Designing a minibinder for biotinylated protein TB7.3

The target is the bacterial biotinylated protein TB7.3.

Target sequence: MAEIRAETAANVFQVTTHEGDRVDEGDTLLILEAMKMEVPVLTEDPGRVISVDVDEGDVVQEGDLLAVVE

Starting binder: SRNRLRFLINILERNFENIIEFRNEGVEEDDVEELEELLKFFRKQARKIRRRAERRAESDDDEEEVAELFEVLGRMEILADLIEDAIRRIRRQ

Predicted structure:
Amino acid sequence: MAEIRAETAANVFQVTTHEGDRVDEGDTLLILEAMKMEVPVLTEDPGRVISVDVDEGDVVQEGDLLAVVE
Amino acid sequence: SRNRLRFLINILERNFENIIEFRNEGVEEDDVEELEELLKFFRKQARKIRRRAERRAESDDDEEEVAELFEVLGRMEILADLIEDAIRRIRRQ
């Protein structure tokens, strides 16, 4: 089980996965926006998306949970 | 898949345009900590691509995908260097 967390303050620009999706190593889970730059958030390991814990337009802080992949 | 890699390439191209505009508008000292956090987070994403690229190259499964993964990685590394350069410009002031 991998918890994917924000490591900088950002806005959630786009959520590209849903609960139940299968993902491979390096697949994009969502896109954050910070300082006018779009930052892809990638899964490290293959697995299934257990949850996506943010919605588009949310503001996140460092440490906030974004998604869980198992 | 090639569609997922093309999606990343498009994102990275927009970021190049945005970083150039950001640097033209001026980067303030107050931005340094956020830029450093952004750089660290972005490099973490690049390492995930590197890991995949290296694993796929070792297995010799799909030479075209491997080439695209290294292309994506190269673009991410250049962008990281541009962010780092922006930080250095502030610190030289």
């Amino acid at each position: 089980m991998a918890e994917i967390r924000a490591e900088t303050a950002a806005n959630v620009f786009q959520v590209t996965t849903h609960e139940g999706d299968r993902v491979d190593e390096g697949d994009t889970l969502l896109i954050l926006e910070a300082m006018k730059m779009e930052v892809p958030v990638l899964t490290e390991d293959p697995g299934r998306v257990i949850s996506v814990d943010v919605d588009e337009g949310d503001v996140v802080q460092e440490g906030d949970l974004l998604a869980v992949v198992e | 898949s090639r569609n997922r890699l093309r999606f990343l390439i498009n994102i990275l191209e927009r970021n190049f345009e945005n970083i150039i505009e950001f640097r033209n508008e001026g980067v303030e000292e107050d931005d340094v900590e956020e830029l450093e956090e952004l750089l660290k987070f972005f490099r973490k994403q690049a390492r995930k691509i590197r890991r995949r690229a290296e694993r796929r190259a070792e297995s010799d499964d799909d030479e075209e995908e491997v080439a695209e993964l290294f292309e994506v990685l190269g673009r991410m590394e250049i962008l990281a260097d541009l962010i780092e350069d922006a930080i250095r410009r502030i610190r030289r002031q």

All structures and binding effects here come from computation, not measurement.

1. The first candidate carries I11K/E34S. Binder I11 rests against target I31 and E38, and binder E34 against target M35. The predicted effect on binding, judged against the starting design, is neutral, so that design remains the baseline. The lysine hydrogen-bonds to target Q14 and pairs with target E38, which may offset the lost packing.

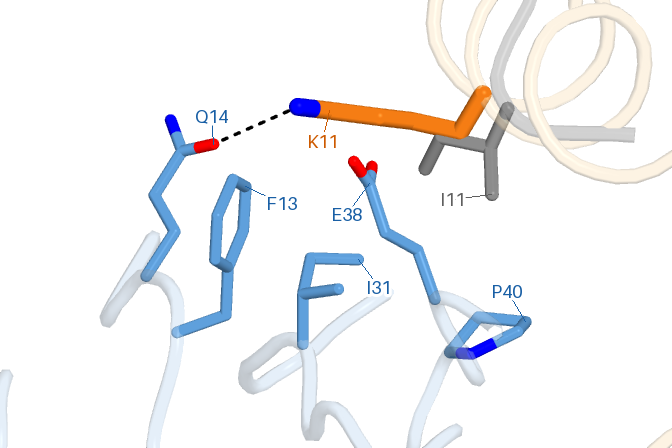
I11K near target Q14, I31 and E38, with the old side chain gray, the new one orange and target residues blue. Each close-up shows one of several predicted models, with close polar atoms joined by dashes; the description keeps to bonds found in a majority of the models.

2. In L8A/L35Y/E37D, the original leucines touch target P40 and M35, respectively, while binder E37 sits near the like-charged target E62. Next to the baseline, this variant is predicted to bind far worse. Tyrosine keeps the methionine contact and aspartate keeps the repulsion, but alanine no longer reaches the proline, a plausible cost.

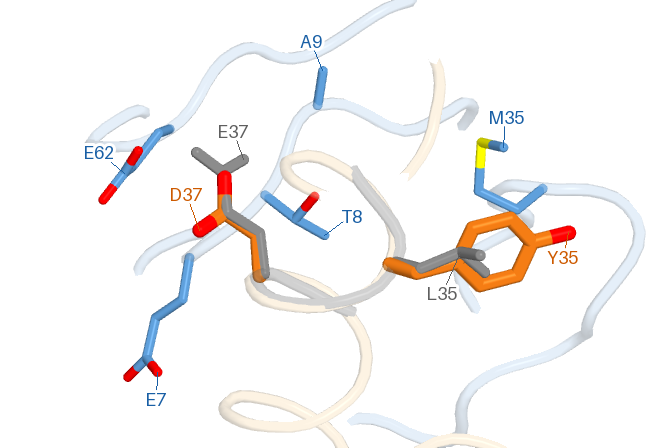
E37D and L35Y near target M35 and E62.

3. R4H/N15Y/R51Y replaces two arginines that pair with target D27 and E44, and an asparagine that hydrogen-bonds to the backbone of target E38. The combination sharply lowers predicted affinity. No reliable bound arrangement emerges, so contacts cannot explain the drop.

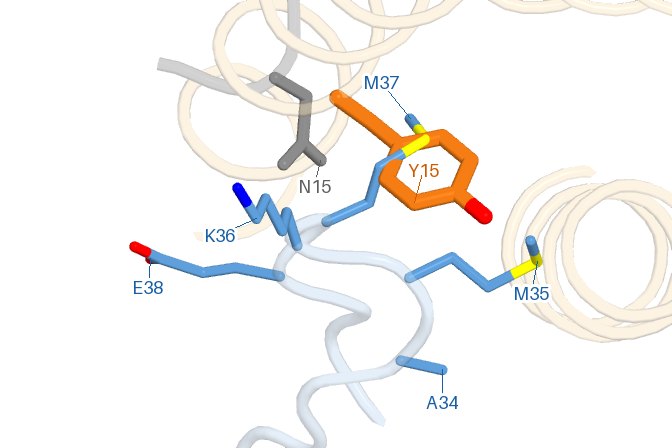
N15Y laid onto the earlier design's pose, beside target M37 and E38.

4. L8N/F41Y/I83L alters the leucine on target P40, the ring lying against target E7, L32, V39 and V41, and an isoleucine grazing target M37. Once these substitutions are made, the modelled interaction is weakened. Both new polar side chains form hydrogen bonds, but binder Q45 and K48 lose theirs to the backbone of target L42, perhaps a poor exchange.

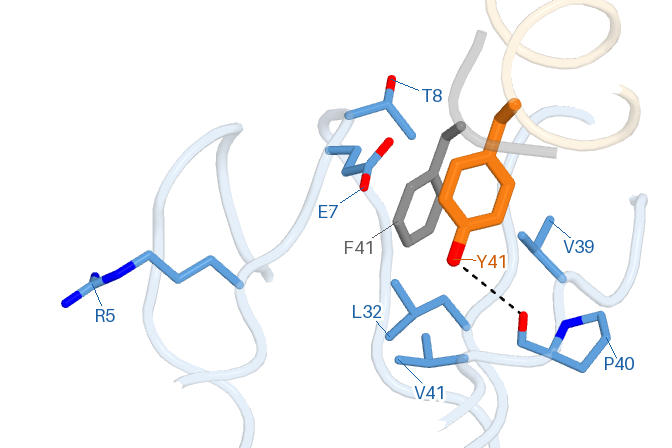
F41Y among target E7, V39, P40 and V41.

5. I11W/E37Y/F41H changes the isoleucine on target I31, the glutamate near target E62 and the ring on target V39 and V41. The predicted effect on binding is a large reduction from the baseline. The binder cannot be placed with confidence, leaving the cause unresolved.

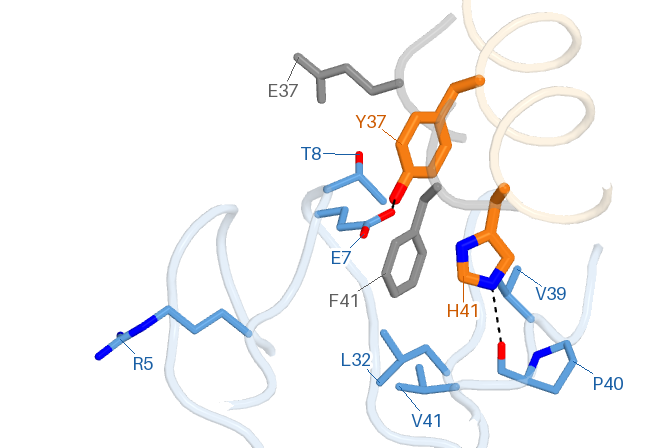
F41H and E37Y near target E7, T8 and V39.

6. E37R/R52K reverses the charge facing target E62 and replaces an arginine that engages target D27 and the backbone of target E25. This variant is predicted to bind better and becomes the baseline. Lysine preserves those interactions, while binder R37 only brushes the target. Relief of charge repulsion is the likeliest explanation, though neither substitution is tested alone.

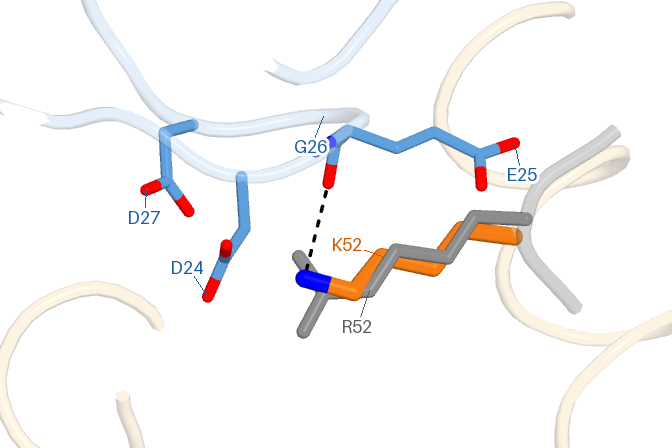
R52K beside target D24, E25 and D27.

7. In R4I/R37Y/K48G, binder R4 starts out paired with target D27, binder R37 lies near target E62, and binder K48 lies across target L42 and E44, bonding to the leucine's backbone. Together the substitutions greatly lower predicted affinity. Tyrosine meets target T8, but the other two positions lose nearly all contact. Glycine may also destabilize the second helix.

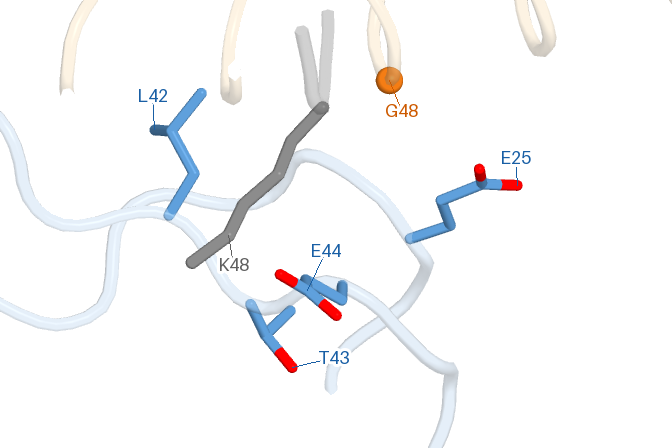
K48G near target L42, T43 and E44.

8. I11D/K48S/R51N replaces side chains touching target I31 and E38, target L42 and E44, and the target's acidic E25, E44 and D45, respectively. With these changes, the modelled interaction is severely undermined. Aspartate puts a negative charge beside target E38, while serine and asparagine scarcely reach the surface. Repulsion and lost salt bridges probably add up.

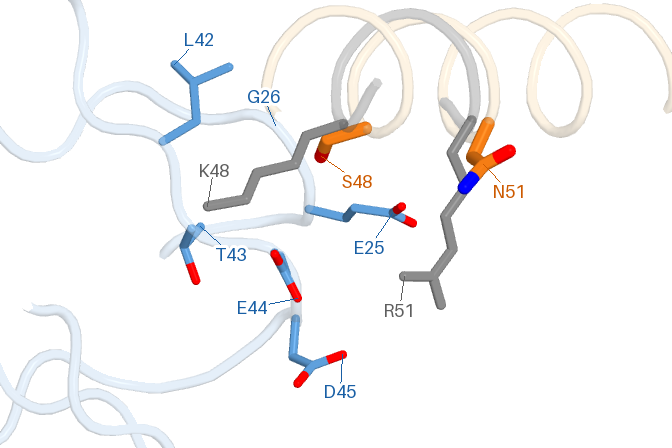
K48S and R51N near target E25, L42, E44 and D45.

9. L38E/K48Q/L79A changes a leucine resting on target M37, the lysine on target L42 and E44, and a second leucine just within reach of target M37. The computed effect is a large reduction in binding. The glutamate lies against target M35 and M37, where shielding a charge from water is probably costly, and glutamine lacks the lysine's backbone bond.

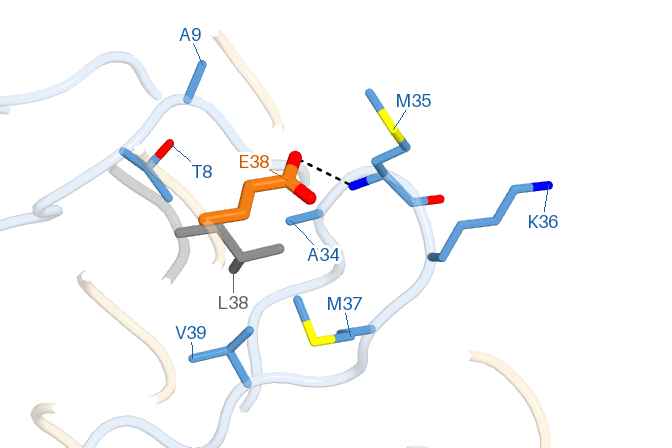
L38E among target A34, M35, M37 and V39.

10. E25A/F41W replaces a binder glutamate skimming target K36 and the phenylalanine on target V39 and V41. Next to the baseline, this variant is expected to bind worse. Tryptophan reaches target A6 and T8, but both it and binder F42 lose their packing on target V39, suggesting that the larger ring disturbs the local fit.

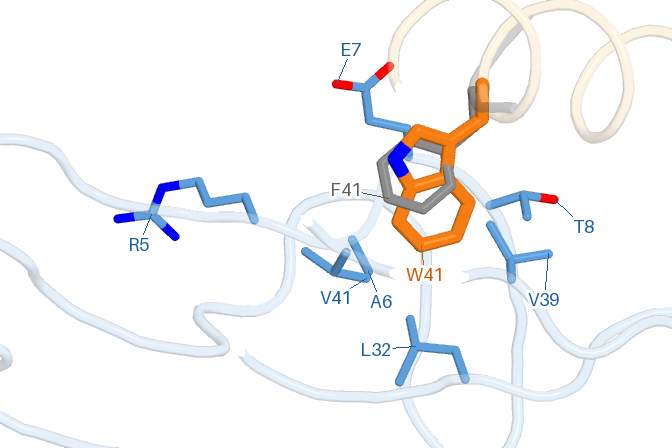
F41W among target A6, E7, T8, V39 and V41.

11. In V32L/E34M/F41H, binder V32 has no lasting contact, binder E34 touches target M35, and binder F41 covers target V39 and V41. The combination raises predicted affinity and becomes the baseline. Methionine contacts target A9 and M35, while histidine keeps both valine contacts and hydrogen-bonds to target E7 and the target P40 backbone. Either could help. F41H also appears in candidate 5, a reminder that a group's outcome is no verdict on each member.

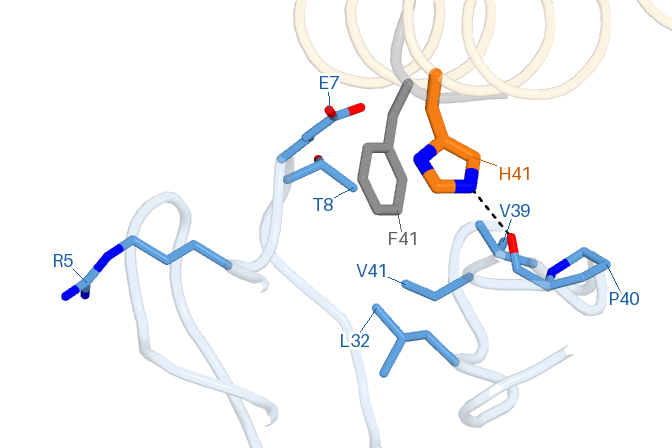
F41H beside target E7, V39, P40 and V41.

12. L8G/K48M replaces a leucine now touching target P40 and L42 and the lysine bonded to the target L42 backbone. Once both are changed, the predicted interaction is much weaker. Methionine lies along target L42 and E44 without that bond, and glycine makes no lasting contact. Losing the leucine's packing and loosening the first helix are plausible causes.

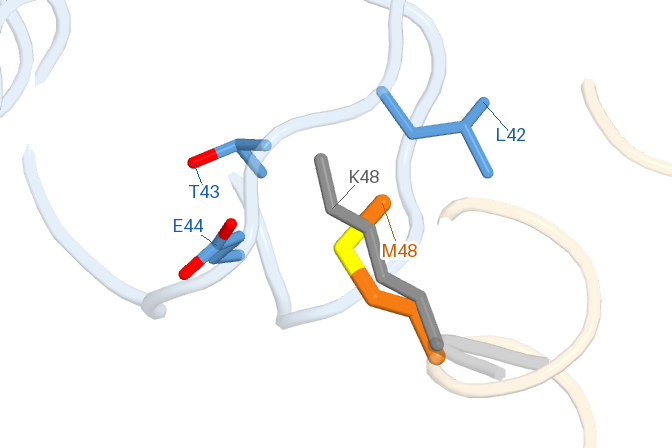
K48M beside target L42, T43 and E44.

13. L8Y/D31E/L79F enlarges the leucine on target P40 and L42, the aspartate on target M35 and the leucine near target M37. The predicted effect on binding is a steep reduction. All three new side chains contact those partners, but binder I11 loses target I31 and binder I19 loses target M37. Added bulk may displace neighboring contacts.

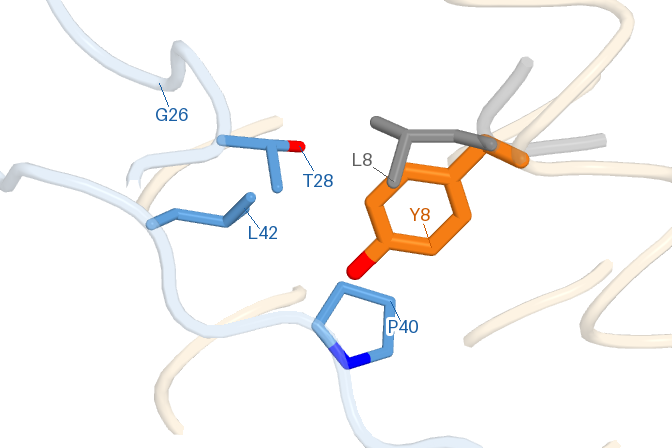
L8Y near target T28, P40 and L42.

14. F22L/K48I/R56L replaces a ring on target M35, the lysine contacting target L42 and E44, and an arginine paired with target D24. This variant is predicted to bind better and is carried forward as the baseline. Binder L22 retains the methionine contact, and binder I48 rests on target L42 and E44. Improved nonpolar fit may outweigh the lost backbone bond and salt bridge, although the contacts do not single out a cause.

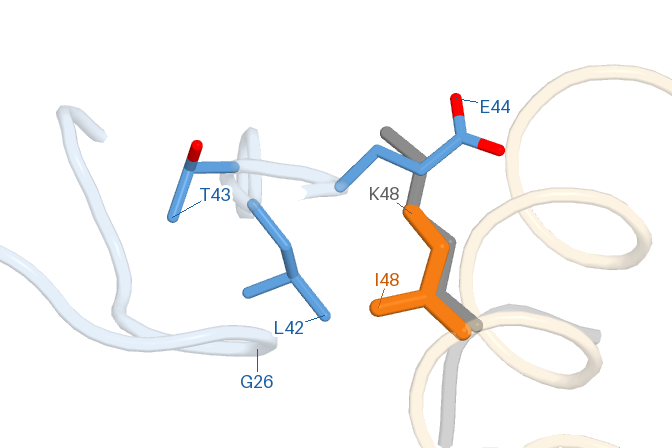
K48I beside target L42 and E44.

15. I19V/K40Q/I48Q changes an isoleucine on target M37, a lysine grazing target E7 and the isoleucine on target L42 and E44. Relative to the baseline, it lowers predicted affinity. Valine keeps its contact. Binder Q48 bonds to the target T43 backbone but leaves target L42, whose bond to binder Q45 also disappears. A looser hold on that leucine may be responsible.

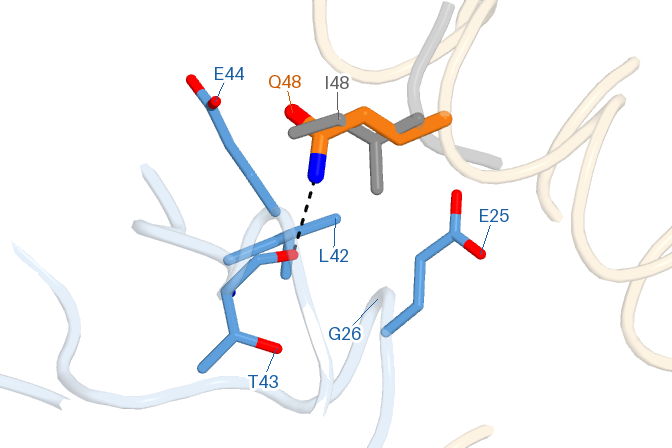
I48Q near target L42, T43 and E44.

16. L8W/R14M/K40Y replaces the leucine on target P40 and L42, an arginine paired with target E38 and the lysine near target E7. With these substitutions, the modelled interaction is undermined. Tryptophan adds a hydrogen bond to target T28, but the salt bridge is gone and binder I11 loses target I31. Those losses may outweigh the new contacts.

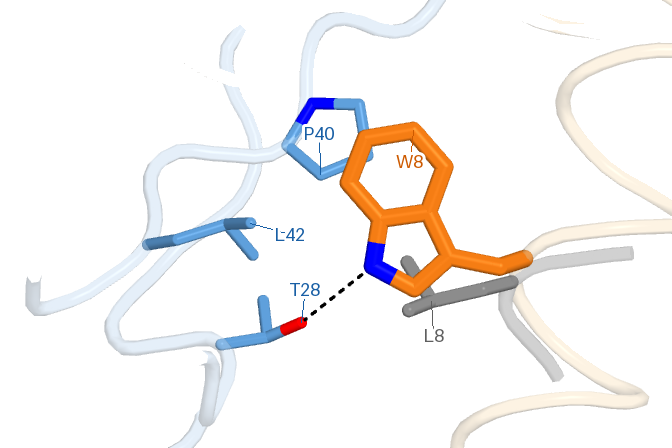
L8W beside target T28, P40 and L42.

17. In N24R/D31Q/L38F, binder N24 has no steady partner, binder D31 touches target M35, and binder L38 nestles among target A34, M35 and V39. The computed effect on binding is a reduction. Phenylalanine additionally reaches target M37, but binder I19 loses that residue and binder F42 loses target V39, which suggests crowding.

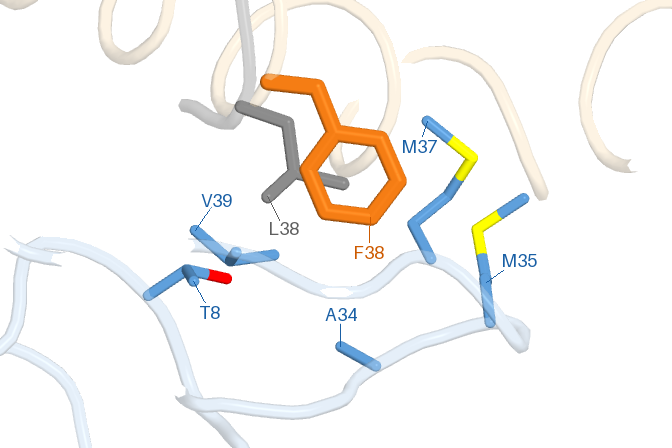
L38F among target A34, M35, M37 and V39.

18. I11V/L79V shortens the isoleucine on target I31, E38 and P40 and the leucine at the edge of target M37. This variant is predicted to bind about as well as the baseline, which stays unchanged. Binder V11 retains all three contacts, and position 79 apparently has little to lose.

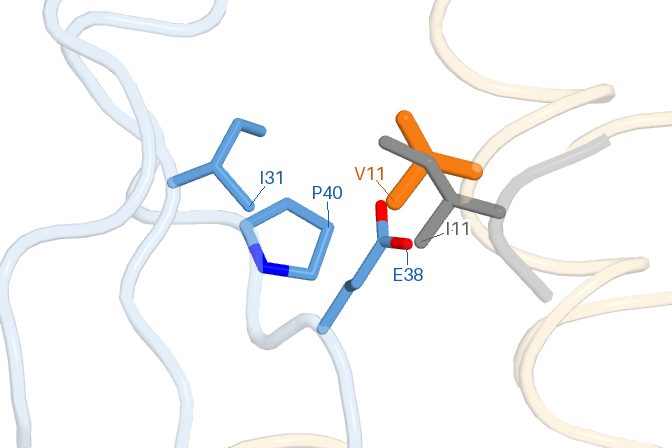
I11V beside target I31, E38 and P40.

The best design overall is candidate 14, which carries F22L/V32L/E34M/E37R/F41H/K48I/R52K/R56L and is predicted to bind far better than the starting design.

Final sequence: SRNRLRFLINILERNFENIIELRNEGVEEDDLEMLERLLKHFRKQARIIRRKAERLAESDDDEEEVAELFEVLGRMEILADLIEDAIRRIRRQ

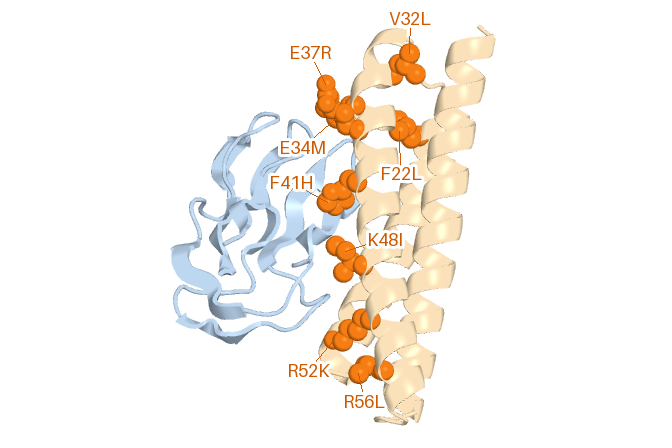
The final complex, with the target pale blue, the binder pale orange and side chains that differ from the start as orange spheres.

The predictions favor two helices that lay medium-sized nonpolar side chains along the target from M35 to L42. Binder L8 and I48 cover target L42, binder I19 meets target M37, and binder L22, M34, L35 and L38 surround target M35. Binder position 11 accepts isoleucine, valine or even lysine. Because substitutions always come in groups, each of these preferences is an inference.

Among polar contacts, the favored design has binder N15, N18, H41 and Q45 hydrogen-bonding to the target's backbone. Positive charges meet its acids: binder R14 pairs with target E38, binder R37 with target E62, and binder R51, K52 and R55 with the patch formed by target D24, E25 and D45. On the binder, the predictions disfavor combinations that shrink or enlarge L8, put acids at 11, 37 or 38, add bulk at 38 or 41, or place glycine, serine or glutamine at 48.